# Fitting a nanobody to the helices of a DUF2802 protein

A surface that mixes charged and oily side chains poses a chemical problem: a binder has to cover the nonpolar parts without burying charges that have no partner. The helical site on our target, a DUF2802 domain-containing protein from Mycobacteriaceae, is such a surface, with glutamates and arginines among leucines, alanines and aromatic rings.

Target sequence: MDRKTRTDNADAERELANMADGVILTRALAGVAEVQVWKLETLSAAGDDIDDHERVEASAELTMSLCTYSKQVKQMVDSGQSLADIAHLTGLEVDELRLAVSYAP

Starting nanobody (VHH): QLQLVESGGGLVQPGGSLRLSCEASGFTITFDRMYWYRQAPGKQRELVAMISKIGFTPYADSVKGRFTISRDNAKNTVYLQMNSLRPEDTAIYYCVTDDTTVVGGPKYWGKGTPVTVSS

Modelled complex:
Amino acid sequence: MDRKTRTDNADAERELANMADGVILTRALAGVAEVQVWKLETLSAAGDDIDDHERVEASAELTMSLCTYSKQVKQMVDSGQSLADIAHLTGLEVDELRLAVSYAP
Amino acid sequence: QLQLVESGGGLVQPGGSLRLSCEASGFTITFDRMYWYRQAPGKQRELVAMISKIGFTPYADSVKGRFTISRDNAKNTVYLQMNSLRPEDTAIYYCVTDDTTVVGGPKYWGKGTPVTVSS
């Protein structure tokens, strides 16, 4: 086996790992954004005087974060990975990943 | 017109279970954020549970481990499964959604379903 073939295989494995790491990271960031929305909606429900601008910003950031996460999952699907493969690589559930792909543009 | 109709409330003994349903009409709930709120007489309204567009489900500390929010997109319905009910869970429960077409837009509220936990 020549060096170029081994290098090409290593590059492919590295790229797959990078995509899976991207899914894990963007999912975590979406989780942080969801916590913030939850906190602000909880305070608003109690009748607290919450700045509408702050609530709007948190909602927008959550929407962006979910979109980014969904695009990362779709990128892995478009590269030929099944939802089961992605679940194995990321530790996420297939049902969540299916919803993420459905949300992606 | 968008409508949310809650059902499944009633009288139950402590330790019992109820499943609340919220059926949407006039729109499809597939990816909207959906909420359950509750308000007991003389108390502040409390956000109990949320289900996000892709299935994140946070809960108030007071119900964590006992309540489960879920949705069935085929039935256009959101559920709140309430187990191990306590007298302090007595409240009117409201189903709520965000209008996701307008950032910062109004929330839409159901009319509520009463839940009483008493001997």

All structures and outcomes here are model predictions, and none has been checked by experiment. Numbering runs sequentially along each chain and follows no antibody scheme.

At the start, the binder's CDR2 loop lies against target E34, W38, L66 and Y69, while CDR1 reaches target S59 and L62. CDR3 forms a salt bridge with target E41, and the framework helps cover target W38 and A45. Each design adds mutations to the best design so far and is compared with it.

## Design 1: S52K/P58F/G104F/K107N

After S52K/P58F/G104F/K107N, the binder is predicted to bind more loosely. Beforehand, binder S52 hydrogen-bonds to target E34, binder P58 rests on target W38, and binder K107 pairs with target E41. Binder G104 only grazes the surface.

The variant cannot be placed reliably, so its contacts are unknown. Losing the salt bridge is a plausible cost, but none of the mutations is tested alone. The starting design stays.

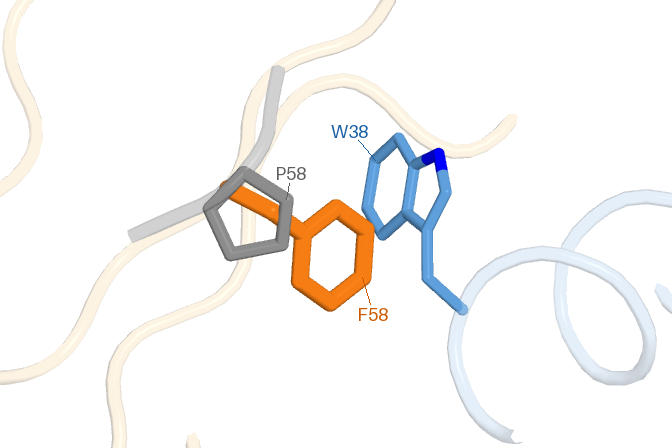
P58F laid onto the earlier pose beside target W38, with the old side chain gray, the new one orange and target residues blue. The close-ups each come from a single predicted structure, whose polar contacts are dashed; the description keeps to bonds found in a majority of the models.

## Design 2: R33G/S52M/F56L/Y59R

R33G/S52M/F56L/Y59R on the target: a predicted impairment. Glycine and methionine cannot reproduce the hydrogen bonds from binder R33 to target S59 and from binder S52 to target E34. Leucine also replaces the flat ring that binder F56 lays against target E34. No dependable complex emerges, so these losses are inferred, and the mutations are dropped.

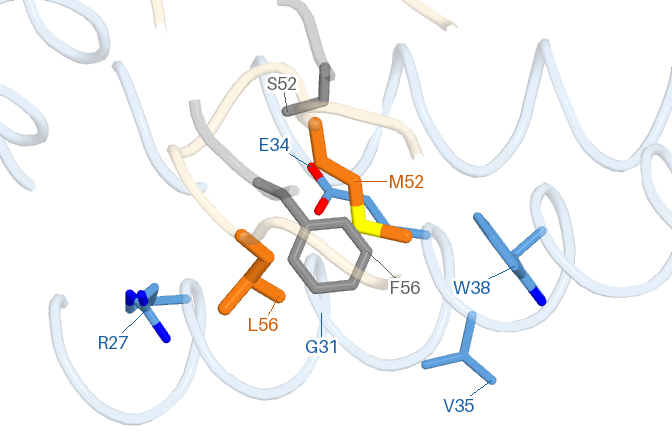
F56L and S52M near target R27, E34 and W38.

## Design 3: T30G/Y35F/S52N

For T30G/Y35F/S52N, the prediction is far tighter binding than in the best design so far. In CDR1, F35 packs against target E41, which the tyrosine hardly reaches. In CDR2, N52 keeps the hydrogen bond to target E34 using a longer side chain. Binder position 30 has no lasting contact before or after.

Elsewhere, binder R33 trades its bond to target S59 for a salt bridge with target E41. Binder V103 gains packing on that glutamate and a backbone hydrogen bond to target R55. The benefit may therefore lie partly in how neighboring loops settle. All three mutations are carried forward.

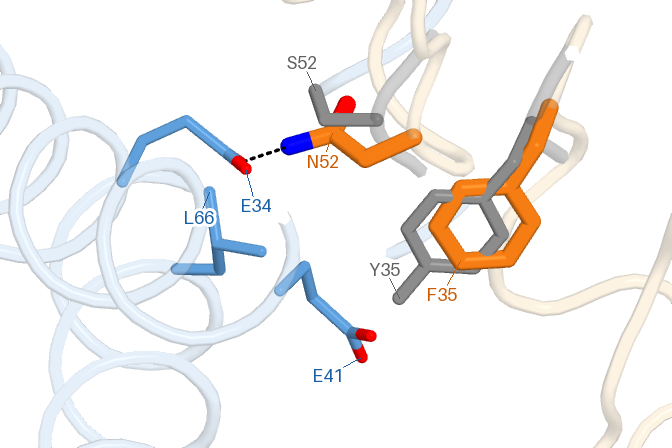
S52N and Y35F with target E34, E41 and L66.

## Design 4: F35N/I54K/F56Q/G104Q

Computed for F35N/I54K/F56Q/G104Q: much weaker binding. In the best design so far, binder I54 sits among target L66, Y69, A100 and Y103, and binder F56 spreads over a patch that includes target A30, G31 and E34. Polar or charged replacements are costly to take out of water, which probably makes them poor partners for these surfaces. The variant has no trustworthy pose and is set aside.

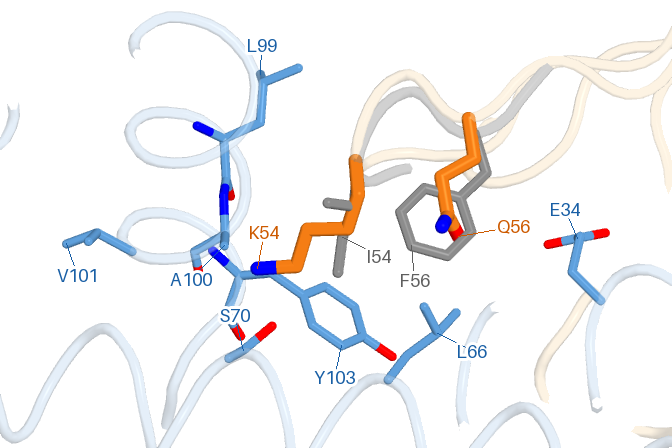
F56Q and I54K overlaid on the earlier pose, near target E34, L66, A100 and Y103.

## Design 5: M50F/I54N/T101G

Modelled with the target, M50F/I54N/T101G appears to be a much weaker binder. Its placement is uncertain, leaving only the old contacts as a guide. Asparagine would put an amide on the nonpolar patch around target L66, and a rigid phenylalanine may fit target W38 less easily than the flexible binder M50. Binder T101 has little contact to lose. Nothing is kept.

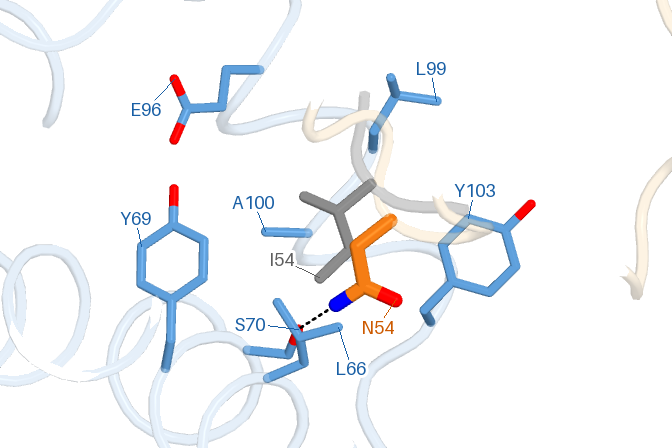
I54N among target L66, Y69, A100 and Y103.

## Design 6: F35Y/N52S/I54G/P58F

Assessed for binding, F35Y/N52S/I54G/P58F is predicted to hold the target far less strongly than the best design so far. It reverses two mutations from design 3, removes the side chain covering target L66 and Y69, and puts a large ring where binder P58 meets target E34 and W38. Any of these could contribute, and the model offers no firm pose to distinguish them. Design 3 remains the base.

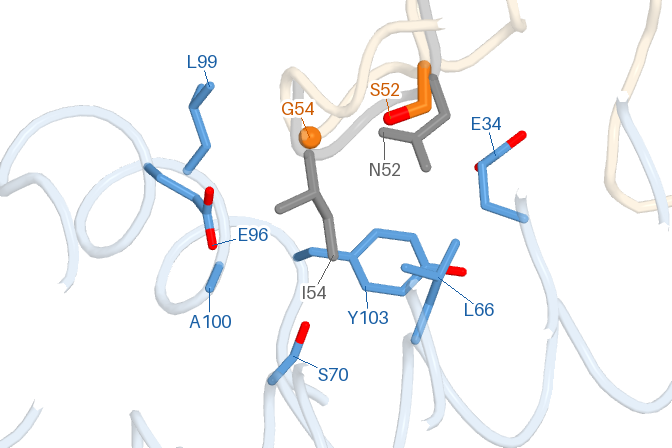
I54G and N52S laid onto the earlier pose, with target E34, L66 and Y103.

## Design 7: I54L/G55R/Y59M

After I54L/G55R/Y59M, binding is expected to be looser. Binder L54 keeps the isoleucine's partners and adds target L99, which binder R55 also contacts. Binder position 59 still only skims target W38.

These local contacts do not explain the decline. A possible cause lies farther off, where binder R33 gives up its salt bridge to target E41 for hydrogen bonds to target S59 and T63, and binder V103 leaves the same glutamate. The mutations are dropped.

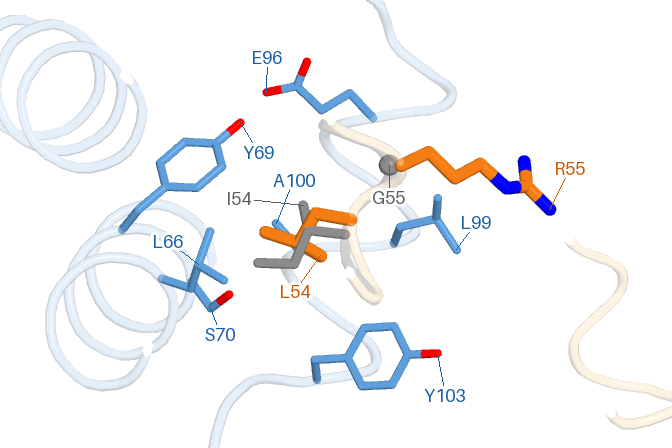
I54L and G55R beside target L66, Y69 and L99.

## Design 8: I54F/V103E/G104D

I54F/V103E/G104D on the target: a large predicted impairment. In CDR3, V103 normally nestles against target V37, L40, E41 and R55. Two new carboxylates here would face nonpolar side chains and could be repelled by target E41, while phenylalanine may be too bulky for binder position 54. No reliable structure is available to check either idea, and design 3 stays.

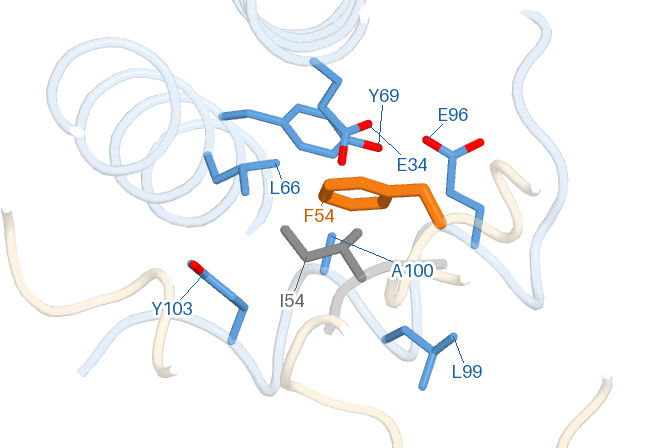
I54F with target L66, Y69, L99 and Y103.

## Design 9: M50D/Y59I/V102W/K107R

M50D/Y59I/V102W/K107R comes out far looser in the model than the best design so far. Binder D50 still touches target W38 but brings a negative charge close to target E34. Binder R107 keeps the salt bridge to target E41 while approaching the positive target R55. Binder I59 and W102 offer little or no contact.

The pose shifts, and binder V103 loses its backbone hydrogen bonds to target R55 and S59. Repulsion between like charges is a reasonable explanation. The variant is discarded.

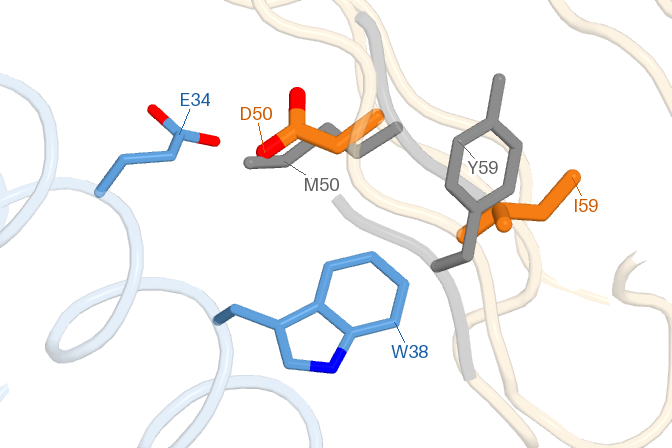
M50D and Y59I near target E34 and W38.

## Design 10: F31T/D32K/F35Y/G104L

Computed for F31T/D32K/F35Y/G104L: tighter binding. Where glycine only brushes the surface, L104 in CDR3 packs against target E41, S44, I50 and R55, and its backbone hydrogen-bonds to that glutamate. Charged side chains have hydrocarbon stems, so they too can support a leucine.

Binder positions 31 and 32 remain without steady contact, and position 35 packs on target E41 with either ring. G104L is thus the likeliest contributor, though it is not isolated. All four mutations are carried forward, even though binder R33 loses its salt bridge.

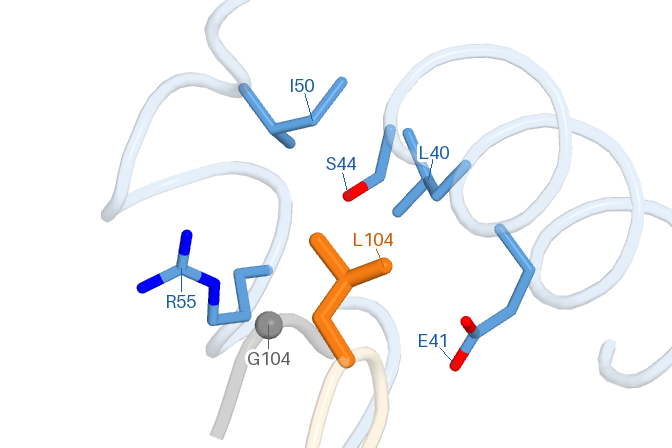
G104L among target E41, S44, I50 and R55.

## Design 11: R33Y/T101F/L104Y

Modelled with the target, R33Y/T101F/L104Y looks like a much weaker binder. Aromatic rings replace binder R33, which lies on target V37, the lightly engaged binder T101, and binder L104 beside target I50. The combined bulk may be too much, or the hydroxyl of binder Y104 may lack a partner, but the pose is unresolved. Design 10 stays.

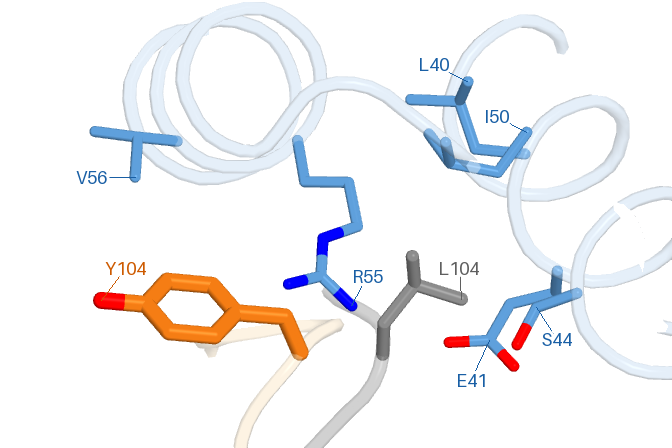
L104Y near target L40, E41, I50 and R55.

## Design 12: G30V/N52Y/T101W

Assessed for binding, G30V/N52Y/T101W is predicted to hold about as strongly as the best design so far. Binder V30 reaches target L99, and binder W101 lies on target T63 and L66. Binder Y52 adds packing on target L62 and L66 but loses the asparagine's hydrogen bond to target E34. Gains and costs may cancel, so touching more surface is not always enough. The mutations are not kept.

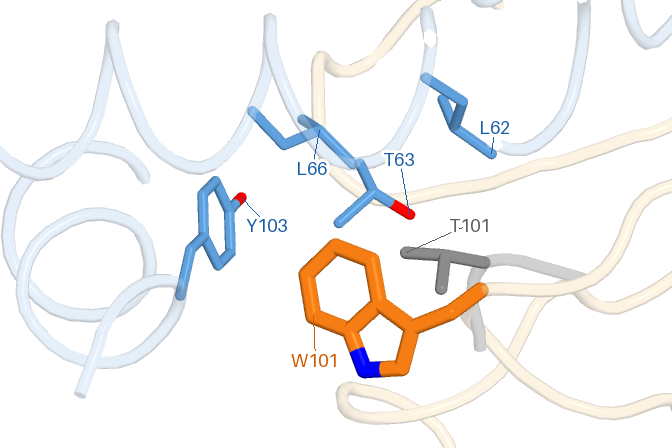
T101W beside target L62, T63 and L66.

## Design 13: V102T/V103L/L104R

After V102T/V103L/L104R, the binder is predicted to bind much more loosely. In the best design so far, binder V103 fits against target L40, A58 and S59, where a longer leucine may be crowded. Arginine at binder position 104 would bring a positive charge toward target R55. With no settled pose, both explanations are tentative, and this version of CDR3 is dropped.

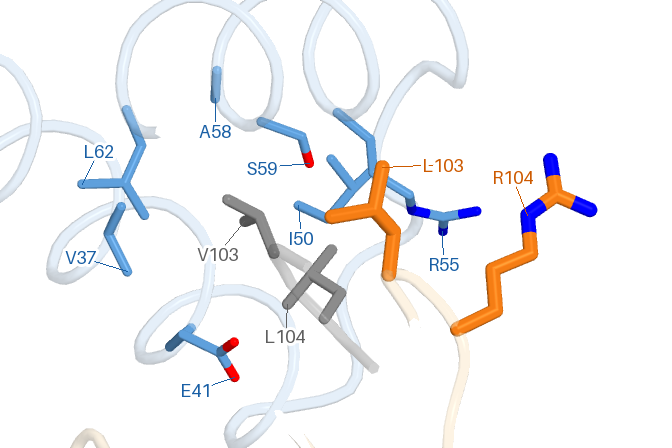
V103L and L104R overlaid on the earlier pose, near target E41, R55, A58 and S59.

## Design 14: M50K/N52Y/V102S

M50K/N52Y/V102S on the target: a predicted wash. Binder K50 keeps the contact with target W38 and forms salt bridges to target E34 and E41. Binder Y52 hydrogen-bonds to target E34 this time, while binder S102 makes no steady contact.

However, the pose shifts, breaking backbone hydrogen bonds from binder K53 and I54 to target Y103 and R27, respectively. Those losses, together with the cost of stripping water from charges, may offset the new pairs. Design 10 remains the base.

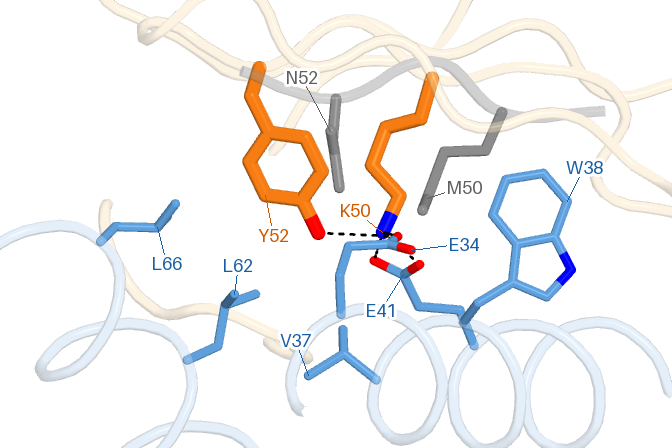
N52Y and M50K with target E34, W38, E41 and L62.

## Design 15: K53N/I54Y/V103N/K107H

For K53N/I54Y/V103N/K107H, the prediction is far looser binding than in the best design so far. Binder K53 normally lies on target Y103, and binder I54 on target A30 and Y69. Besides altering both, the variant turns binder V103 polar beside target L40 and offers target E41 a mostly neutral histidine in place of lysine. Several contacts probably suffer, though the model cannot place the variant with confidence. It is set aside.

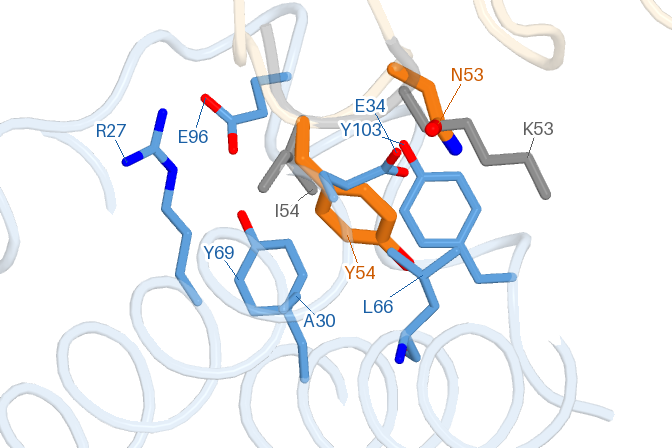
I54Y and K53N laid onto the earlier pose, near target R27, A30, Y69 and Y103.

## Design 16: K53S/I54G/L104G

Computed for K53S/I54G/L104G: much weaker binding. Each mutation shortens or removes a packing side chain, in CDR2 against target Y103, A30 and Y69, and in CDR3 around target I50. The glycines may also make both loops floppier. No clear pose results, and nothing is carried forward.

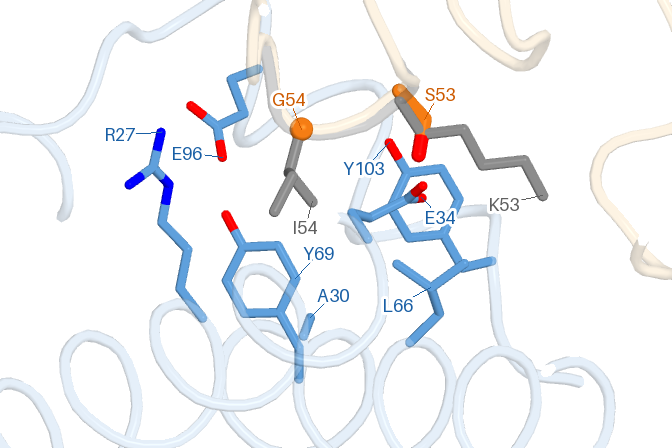
I54G and K53S overlaid on the earlier pose, with target A30, Y69 and Y103.

## Design 17: F56W/Y59R/L104F

Modelled with the target, F56W/Y59R/L104F appears to be a stronger binder. In design 10, binder F56 contacts target E34 and V35. The larger W56 spans target R27, A30, G31, E34, L66 and Y69, and it hydrogen-bonds to target E96, presumably through the ring NH that phenylalanine lacks.

Binder F104 leaves target S44 and I50 for target V37, L40, A58 and S59, while still touching target E41 and R55. Binder R59 stays marginal. Either aromatic may supply the gain, although F104 also appears in design 1, so its value may depend on its neighbors. All three mutations are carried forward.

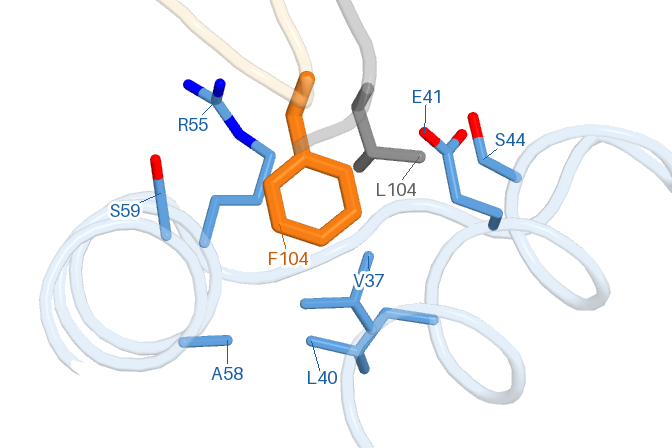
L104F among target V37, L40, E41, R55 and A58.

## Design 18: I54G/W56F/R59Y/F104G

Assessed for binding, I54G/W56F/R59Y/F104G is predicted to hold far less strongly than the best design so far. The glycines remove the side chains covering target L66 and L99 on one side and target V37 and L40 on the other. Phenylalanine cannot supply the tryptophan's side-chain hydrogen bond either. The pose is uncertain, but lost packing is the probable cause. Design 17 stays.

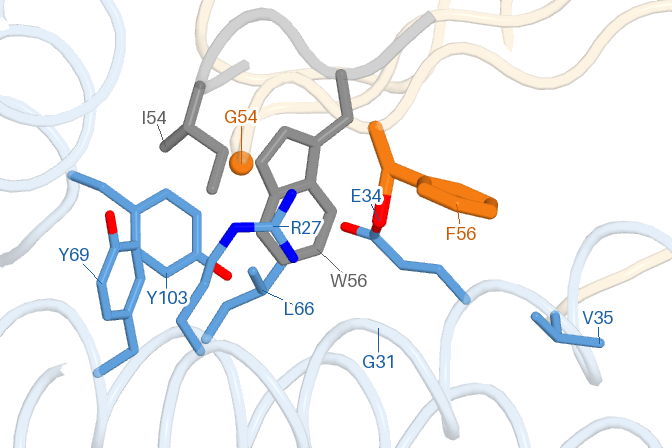
W56F and I54G near target R27, E34, L66 and Y69.

## Design 19: G30S/W56F/V103I

After G30S/W56F/V103I, binding is expected to be much looser. Of the tryptophan's partners, binder F56 retains only target G31 and E34, and the bond to target E96 disappears. Binder S30 loses the glycine's backbone hydrogen bond to target Y103. Binder I103 adds contact with target L62, apparently without compensating. This supports a role for binder W56 without isolating it, and the mutations are dropped.

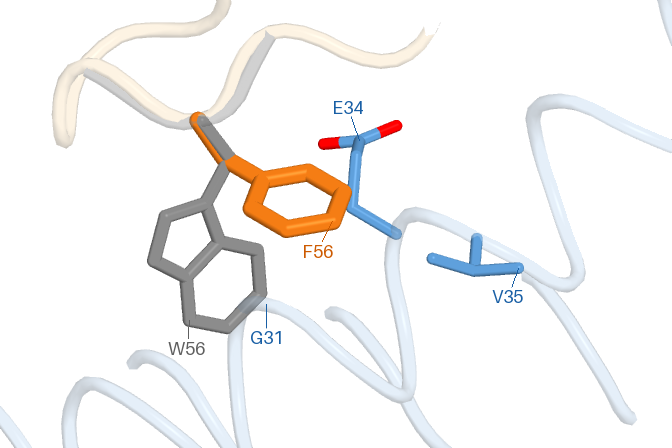
W56F with the old binder laid onto the new pose, beside target G31, E34 and V35.

## What this target wants from a binder

Design 17 is the best overall and is predicted to bind far better than the start, from which it differs by T30G/F31T/D32K/S52N/F56W/Y59R/G104F.

Final sequence: QLQLVESGGGLVQPGGSLRLSCEASGFTIGTKRMYWYRQAPGKQRELVAMINKIGWTPRADSVKGRFTISRDNAKNTVYLQMNSLRPEDTAIYYCVTDDTTVVFGPKYWGKGTPVTVSS

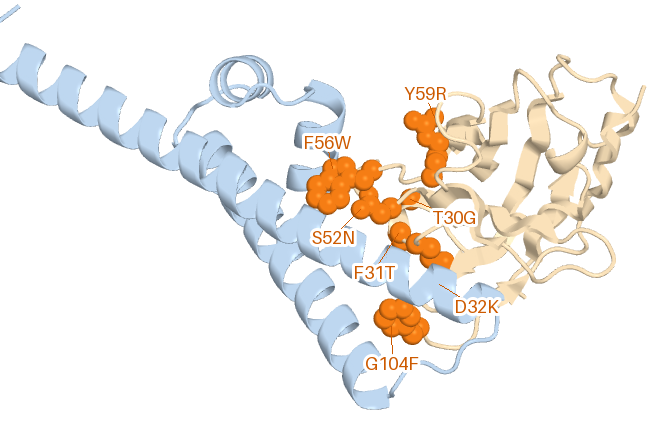
The whole final complex, with the target pale blue, the binder pale orange and side chains that differ from the start as orange spheres.

The predictions favor hydrophobic anchors in two loops. In CDR2, isoleucine at 54 covers target L66, Y69, L99 and A100, while tryptophan at 56 combines broad packing with a hydrogen bond to target E96. In CDR3, valine at 103 sits beside a leucine or phenylalanine at 104, which lies against target E41 and R55. Binder L47, M50 and P58 cover target W38.

Around these anchors, the models favor polar partners for the glutamates: binder R33 and N52 for target E34, and binder Y35 and K107 for target E41. Glycine at binder position 30 adds a backbone bond to target Y103. Designs with further packing or salt bridges at binder positions 50 and 52 only draw level.

The predictions disfavor acidic residues near target E34 and E41, anchors made polar or cut back to glycine, and every tested design that replaces binder I54 or V103, even conservatively. Because the mutations always come in groups, these preferences are best supported where several designs agree.